An aspartate on a surface loop marked the edge of the binding site, beside a hydrophobic patch formed mainly by helices. The target was a response regulator receiver domain-containing protein from Sphingobacteriaceae, and the binder was an 86-residue minibinder. All structures and effects on binding were computed by a model, not measured.

Target sequence: MKNSKKHKILVIEDDADVLATIESILTVKGFDVYTSSTGLDAMSLVEEKKPSLVITDIFLGDVDGRIICQSIKNNPQTSHIPIIIISGKPEIYNTIQHVGANDVVLKPFNHETLLQRVERQLCA

Starting binder sequence: SERREFIRELIREQISRLYRLLSKRIKDGKVDEEELKRDISRAEKSGNPAEEIKKIAEKYGGADEPKFVIIGNFPIFRLREKREQQ

Modelled complex:
């Protein structure tokens, strides 16, 4: 089953170069991309834009992306949204199940790996 | 459970930030530190520590209330300050 160019993806990442890279990869592939560099507005963006997928880093300054994940998964109106966590630390794999994240992608990542993980979540 | 422990760690981090944000008011005598400690202890033992911590920030913050945003049901206290350009 294919839902192509109408998927909205929210990307939360405080590193401007990483954020721009992810946005470029996804935009070239035809996704509608919304971004947050702080995560402070993450829940209002989820409510307003109703994305089909959220990609979030964990370390966003004052915000821990795992709380964004947990908050989305604990709200019945948003719990269906798949979440990919991106991280530079391998030990984060142990957190995926207890915050409800659907996948983890380690930094650095190549573009094909990111796209495969995104498409897997959208087409599951 | 691991989920309960993760939530406890998040709460402990926010309590630590709240103490940092109130430290000047405590030092100036504007906040009774023993009352604050009792309120925090009750909040940690309550059925909803996140909500109780928000109430504590409002109670003790005065005119310079600790800055936080709500993500889900959790107060995320901000330690970073933005400097506005003049």
């Amino acid at each position: 089953m294919k839902n192509s160019k109408k998927h909205k993806i929210l990307v939360i990442e405080d590193d401007a170069d990483v954020l721009a890279t992810i946005e470029s990869i996804l935009t070239v592939k035809g996704f509608d991309v919304y971004t947050s560099s702080t995560g402070l507005d993450a829940m209002s963006l989820v409510e307003e834009k109703k994305p089909s997928l959220v990609i979030t880093d964990i370390f966003l300054g004052d915000v821990d992306g795992r709380i964004i994940c947990q908050s989305i998964k604990n709200n019945p109106q948003t719990s269906h949204i798949p979440i990919i966590i991106i991280s530079g630390k391998p030990e984060i794999y142990n957190t995926i199940q207890h915050v409800g994240a659907n996948d983890v992608v380690l930094k650095p990542f190549n573009h094909e790996t990111l796209l495969q993980r995104v498409e897997r979540q959208l087409c599951a | 459970s691991e989920r309960r422990e993760f939530i406890r760690e998040l709460i402990r981090e926010q309590i630590s930030r709240l103490y940092r944000l109130l430290s000047k008011r405590i030092k100036d005598g504007k906040v009774d530190e023993e009352e604050l400690k009792r309120d925090i202890s009750r909040a940690e033992k309550s059925g909803n520590p996140a909500e109780e911590i928000k109430k504590i920030a409002e109670k003790y913050g005065g005119a310079d209330e600790p800055k936080f945003v709500i993500i889900g049901n959790f107060p995320i206290f901000r330690l970073r300050e933005k400097r506005e350009q003049q």

The binder's first helix lay against target R66, I67 and H98, its strands covered the patch around L40 and I67, and a loop reached the aspartate, D62. Each variant carried binder mutations made on the current lead, initially the starting design.

The first variant combined E to Y at position 2, F to S at position 6 and I to V at position 71. On the helix, E2 had touched target H98, and F6 target R66 and V99, while I71 on the first strand had nestled among target M43, V63, I67 and I68. The combination was predicted to be harmful. No reliable binding mode emerged, perhaps because serine and valine offered less hydrophobic surface.

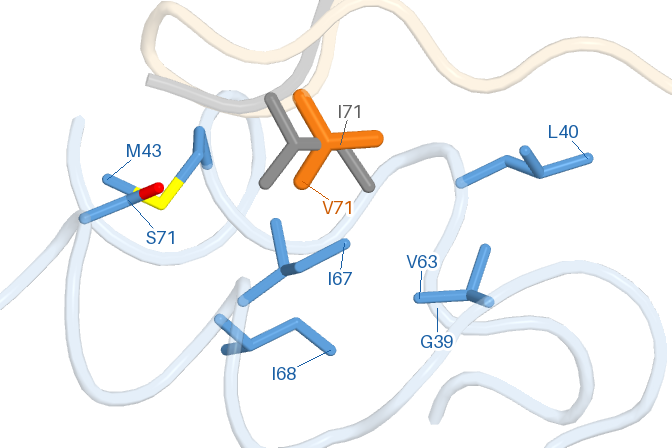
I to V at position 71, with the old side chain gray, the new one orange, and target residues including M43, I67 and I68 blue. Each close-up shows one of several predicted models, with close polar atoms joined by dashes; some don't hold up in repeat predictions, and the text doesn't count them.

V to L at position 69 came with L to N at position 79. Strand residue V69 had rested on target L40, and the backbone of loop residue L79 had hydrogen-bonded to target D62. This pair was predicted to be very harmful. The binder could not be placed with confidence, leaving the cause unclear.

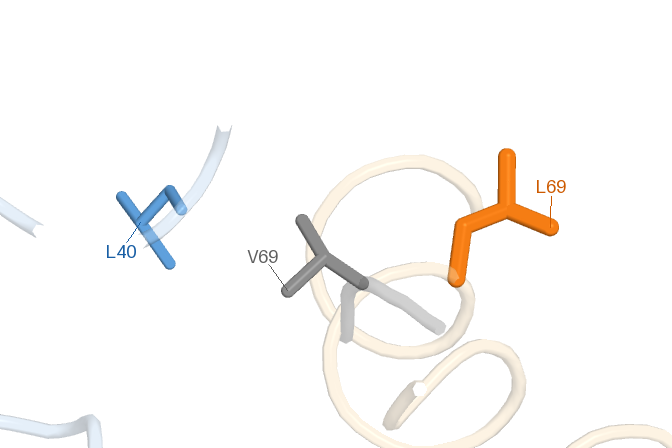
V to L at position 69 beside target L40, laid onto the earlier design's pose.

Next, F to M at position 6 and I to F at position 71 altered the contacts with target R66 and V99 and with the hydrophobic patch, respectively. The predicted effect was harmful, and the pose became uncertain. A rigid ring may have fitted the patch poorly, or methionine may have been a poor substitute on the helix.

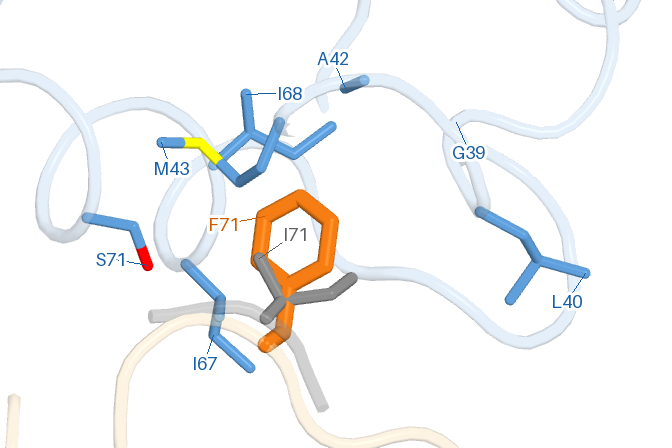
I to F at position 71 near target L40, M43, I67 and I68.

Another variant made R to E at position 4, L to Y at position 10 and V to Y at position 69. R4 had lacked a steady partner, L10 had touched target I67, and V69 target L40. These mutations were predicted to be helpful, and the variant became the current lead. The tyrosines kept the same partners, while binder F74 gained contact with target Q70, I76 with target I67, and R78 packed against target D62. Binder I71 lost target V63, and G72 its backbone hydrogen bond to target S71. The larger rings plausibly covered the patch better, though no mutation was tested alone.

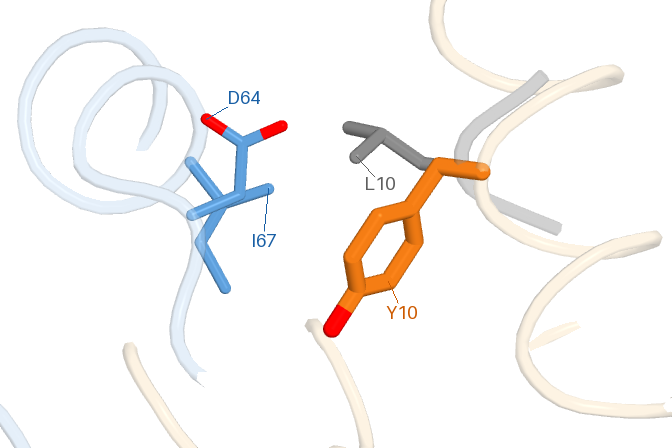
L to Y at position 10 beside target D64 and I67.

I to Y at position 7, I to A at position 11 and L to E at position 79 followed. I7 had grazed target Q70, I11 had made no lasting contact, and the L79 backbone had bonded to target D62. Together they were predicted to be severely harmful. With no dependable pose, one could only speculate that alanine weakened the helix's packing within the binder.

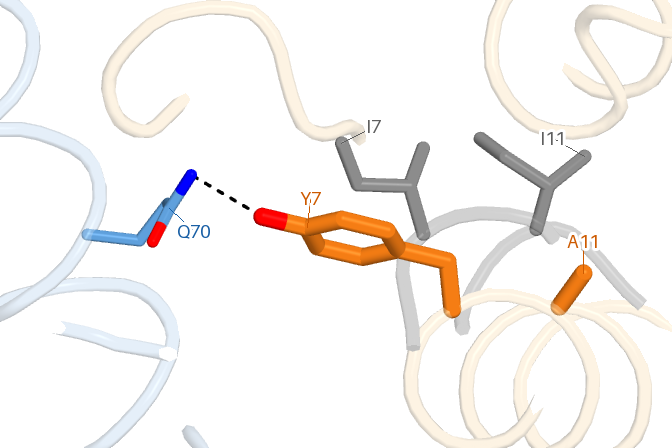
I to Y at position 7 and I to A at position 11, with target Q70.

F to Y at position 6 was paired with R to N at position 80. F6 had leaned on target R66, I67 and V99, and the R80 backbone had bonded to target D62. The prediction was strongly harmful, with no settled placement. Burying a hydroxyl may have been costly, or asparagine may have reshaped the loop.

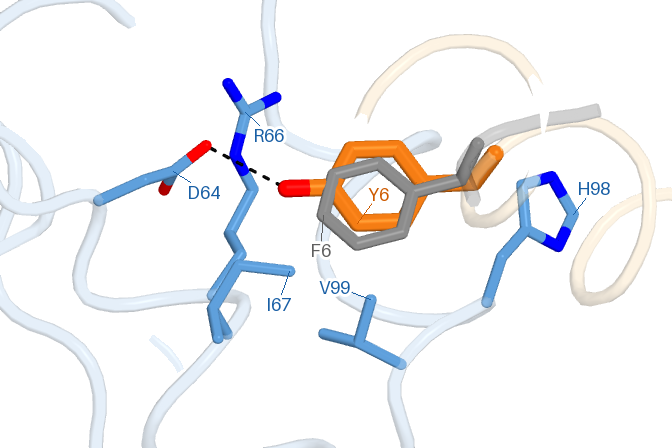
F to Y at position 6 near target R66, I67 and V99.

On the strands, I to W at position 71 accompanied F to I at position 74. I71 had filled the patch and made a backbone hydrogen bond to target S71, while F74 had covered target I67 and Q70. This variant was predicted to be very harmful and lacked a clear pose. Tryptophan may have been too bulky, although the loss of the F74 ring could also have mattered.

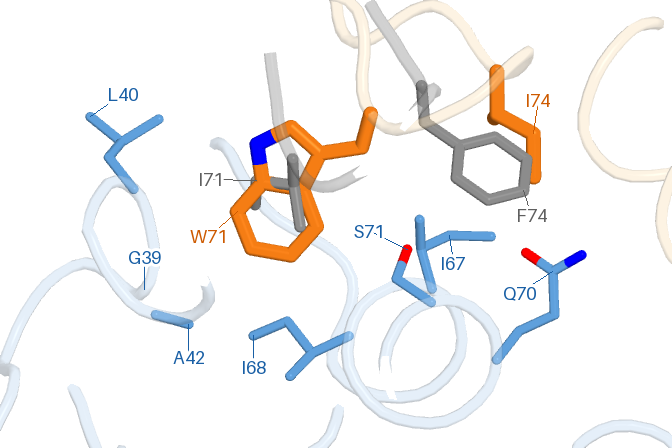
I to W at position 71 and F to I at position 74, near target I67, Q70 and S71.

I to M at position 70 and I to V at position 76 also changed the strands. I70 had had no stable partner, whereas I76 had touched target V63 and I67. Predicted to be helpful, both were carried forward. M70 only brushed target L40, V76 met target D62, and binder I71 regained target V63 as F74 lost target Q70. The smaller valine may have let I71 settle into the patch.

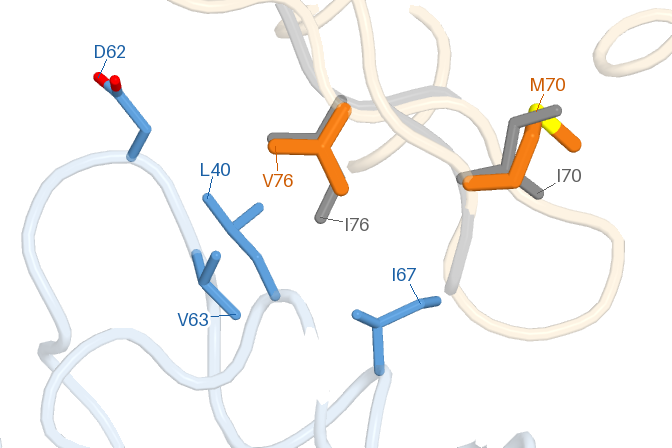
I to V at position 76 and I to M at position 70, with target L40, D62, V63 and I67.

On the helix, F to I at position 6 joined Y to F at position 10. Both old rings had contacted target I67, with F6 also reaching target R66 and V99. The change was predicted to be harmful. I6 retained only target R66, and that lost coverage apparently outweighed new contacts from F10 to target D64 and from V76 to target L40.

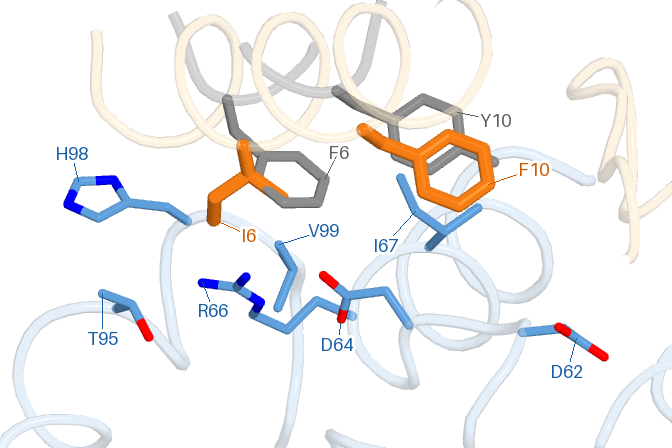
F to I at position 6 and Y to F at position 10, near target D64, R66, I67 and V99.

R to Y at position 17 was tried with F to V at position 74. Helix residue R17 had lain against target D62 and hydrogen-bonded to its backbone, and F74 had rested on target I67. The model predicted a very harmful effect and found no convincing pose. Tyrosine may have missed arginine's hydrogen bond, and valine lacked the ring's reach.

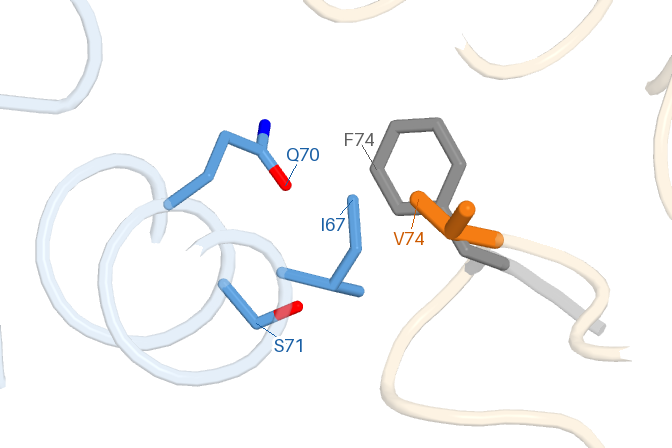
F to V at position 74 beside target I67, Q70 and S71.

I to L at position 71 and G to Q at position 72 changed adjacent residues. I71 had occupied the patch, while G72 in the following loop had skimmed target M43 and S71. The pair was predicted to be highly harmful. Placement was unreliable, possibly because the turn needed glycine's flexibility.

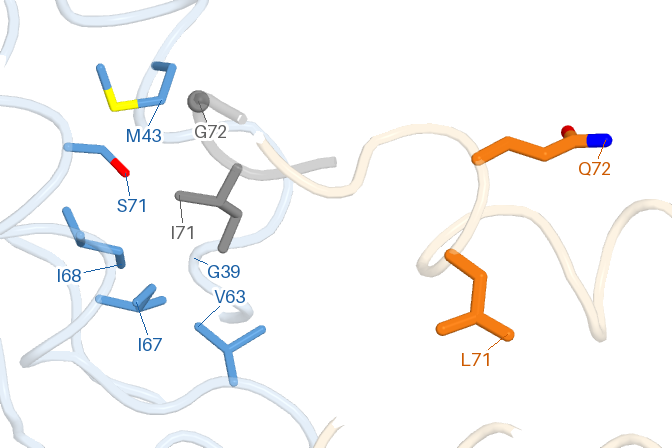
I to L at position 71 and G to Q at position 72, laid onto the earlier pose near target M43, I67 and S71.

R to Q at position 3 came with F to V at position 6. R3 had touched target Q70, and F6 target R66, I67 and V99. This was predicted to be very harmful. Although Q3 hydrogen-bonded to target Q70 and Y10 gained target D64, V6 lost target I67. Valine's small size and poor fit in helices were plausible causes.

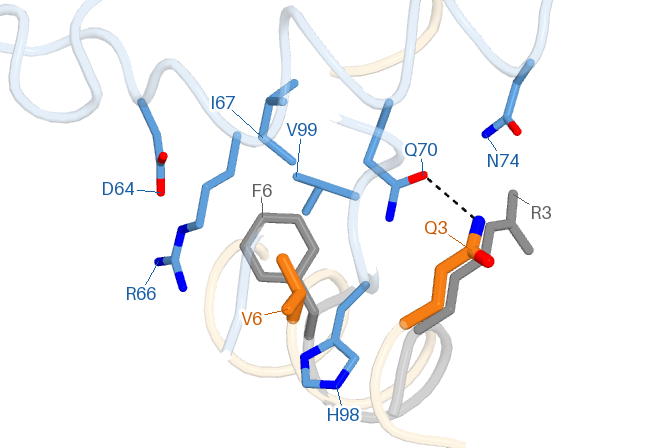
F to V at position 6 and R to Q at position 3, near target R66, I67 and Q70.

R to L at position 3 and I to L at position 71 replaced residues facing target Q70 and the patch, respectively. They were predicted to be harmless but offered no gain, so the current lead stayed. L3 touched target Q70 and H98. L71 traded target M43 and V63 for L40, keeping I67, I68 and the bond to S71. This tolerance of leucine suggested that glutamine at position 72 had been the earlier problem.

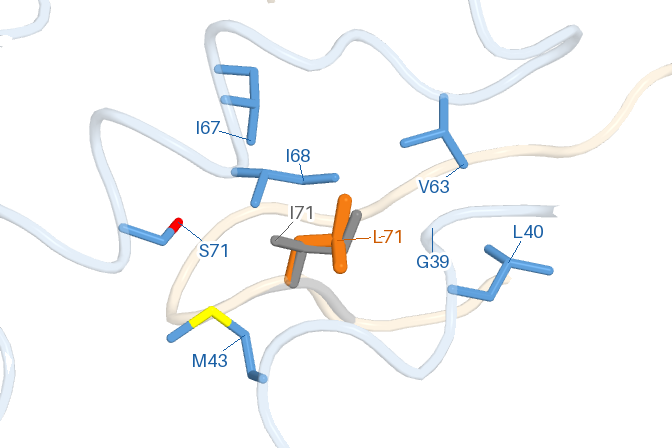
I to L at position 71 among target L40, M43, I67 and I68.

I to Y at position 7 and L to E at position 79 then returned, replacing residues that had only brushed target Q70 and D62, respectively. The pair was predicted to be helpful and entered the current lead. Y7 made no steady contact, but binder F6 gained target Q70. E79 bonded through its backbone to target D62 despite their like charges, so loop shape may have mattered more than repulsion. The result pointed to alanine at position 11 as the earlier liability, although the lead had since changed.

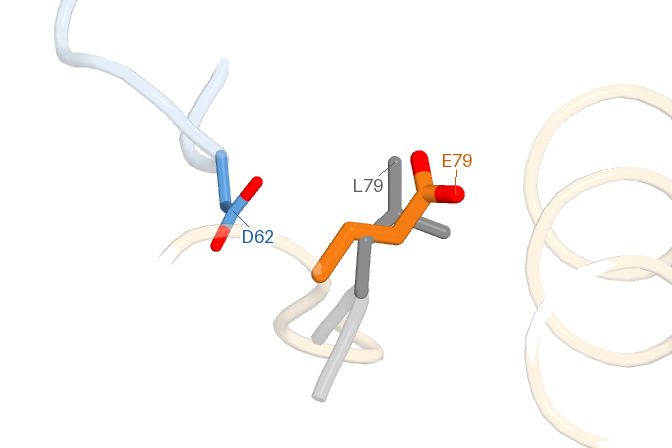
L to E at position 79 beside target D62.

I to W at position 71 was combined with R to N at position 78. I71 had spanned the patch, and loop residue R78 had touched target L40 and formed a salt bridge with target D62. The predicted effect was severely harmful, and no trustworthy pose remained. Crowding and the lost positive charge were both possible reasons.

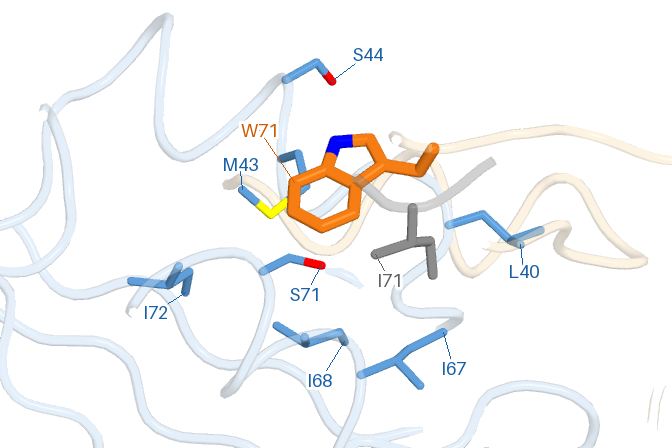
I to W at position 71, laid onto the earlier pose near target L40, M43, I67 and I68.

F to L at position 6 accompanied E to D at position 79. F6 had contacted target R66, I67 and Q70, and the E79 backbone had bonded to target D62. These were predicted to be very harmful. L6 touched target H98 instead, and D79 scarcely reached target D62. Binder R17 lost its hydrogen bond and I71 lost target M43, suggesting a shift across the interface.

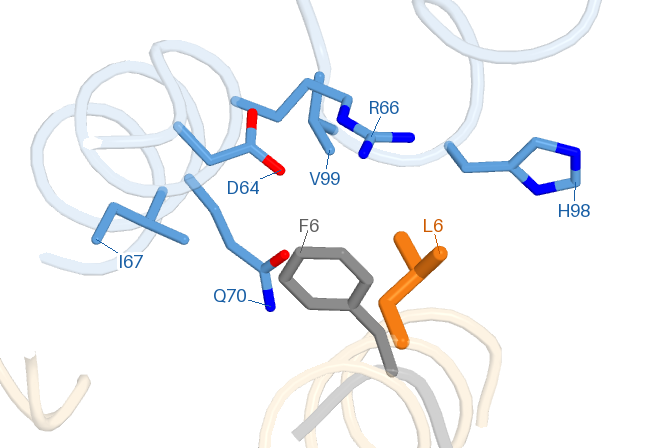
F to L at position 6 near target R66, I67, Q70 and H98.

F to M at position 74 was paired with K to Y at position 82. F74 had covered target I67 and Q70, while loop residue K82 had grazed target D14 and S37. The variant was predicted to be strongly harmful. M74 kept only target I67, Y82 found no steady partner, and binder R3 lost a hydrogen bond to target N74. Flexible methionine may have supported this edge less well than a ring.

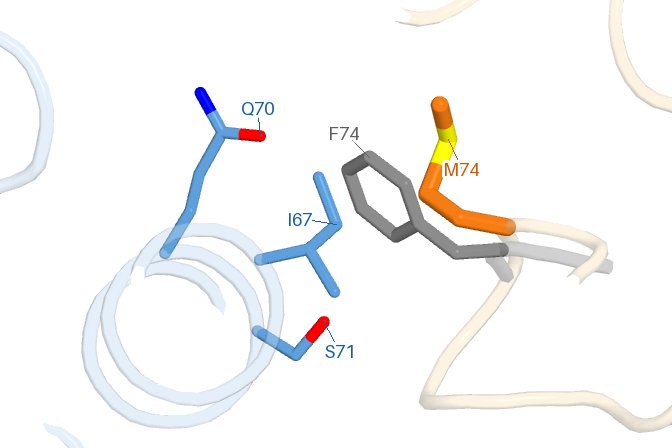
F to M at position 74 beside target I67, Q70 and S71.

R to F at position 3 and R to K at position 78 replaced the hydrogen-bond partner of target N74 and the salt-bridge partner of target D62. Predicted to be harmless, with no clear benefit, they were not kept. F3 met target Q70 as F6 left it. K78 lost arginine's packing but preserved the salt bridge, suggesting that charge was the main requirement there.

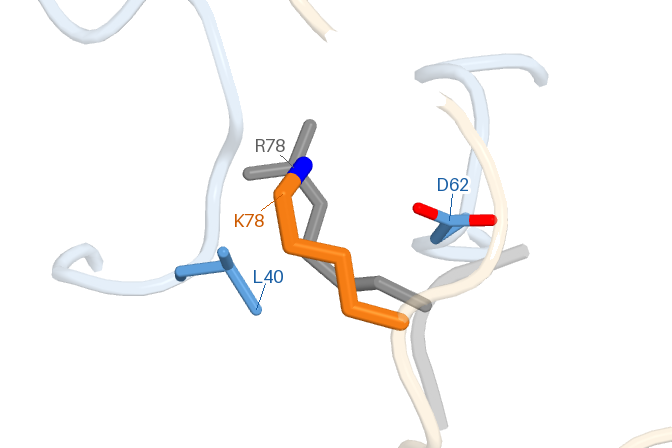
R to K at position 78 with target L40 and D62.

I to F at position 71 came with F to H at position 77. I71 had spanned the patch, while F77 on the second strand had only skimmed target D62. The outcome was predicted to be very harmful, with the pose unresolved. This fitted the other variants with a ring at position 71, though each had carried another mutation.

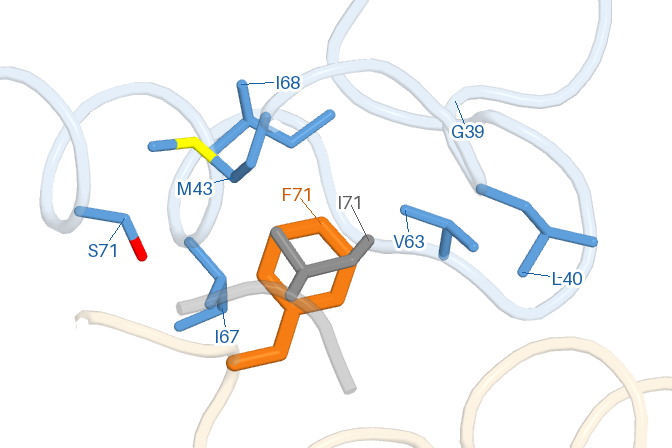
I to F at position 71 among target L40, M43, V63, I67 and I68.

The best design was the lead that had gained Y7 and E79 on top of E4, Y10, Y69, M70 and V76. Its predicted binding was far better than that of the start, and its interface was modelled with confidence.

Final binder sequence: SEREEFYREYIREQISRLYRLLSKRIKDGKVDEEELKRDISRAEKSGNPAEEIKKIAEKYGGADEPKFYMIGNFPVFREREKREQQ

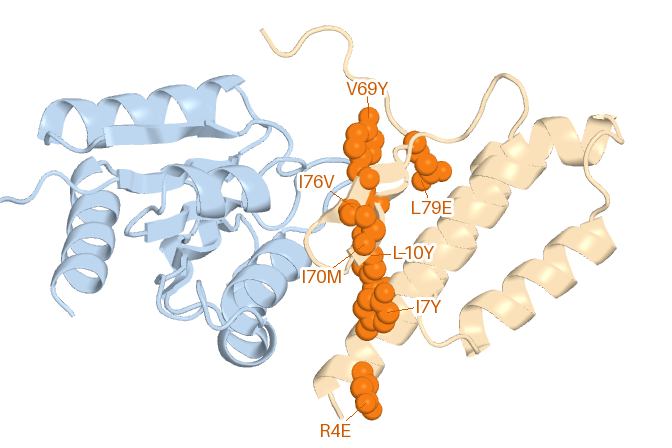
The final complex, with the target pale blue, the binder pale orange, and side chains that differ from the start as orange spheres.

Overall, the predictions favored hydrophobic coverage around target I67 and L40, with polar anchoring at target D62. On the binder, that meant a branched aliphatic side chain, isoleucine or leucine, at position 71, phenylalanines at 6 and 74, and probably tyrosines at 10 and 69. Target D62 was best served by binder R17, a positive charge at 78 and backbone hydrogen bonds from 79 and 80, while position 3 tolerated variety. Because mutations came in groups, the features to avoid remained inferences: rings at 71, replacements for F6 or F74, glutamine in place of G72, and alanine in place of I11.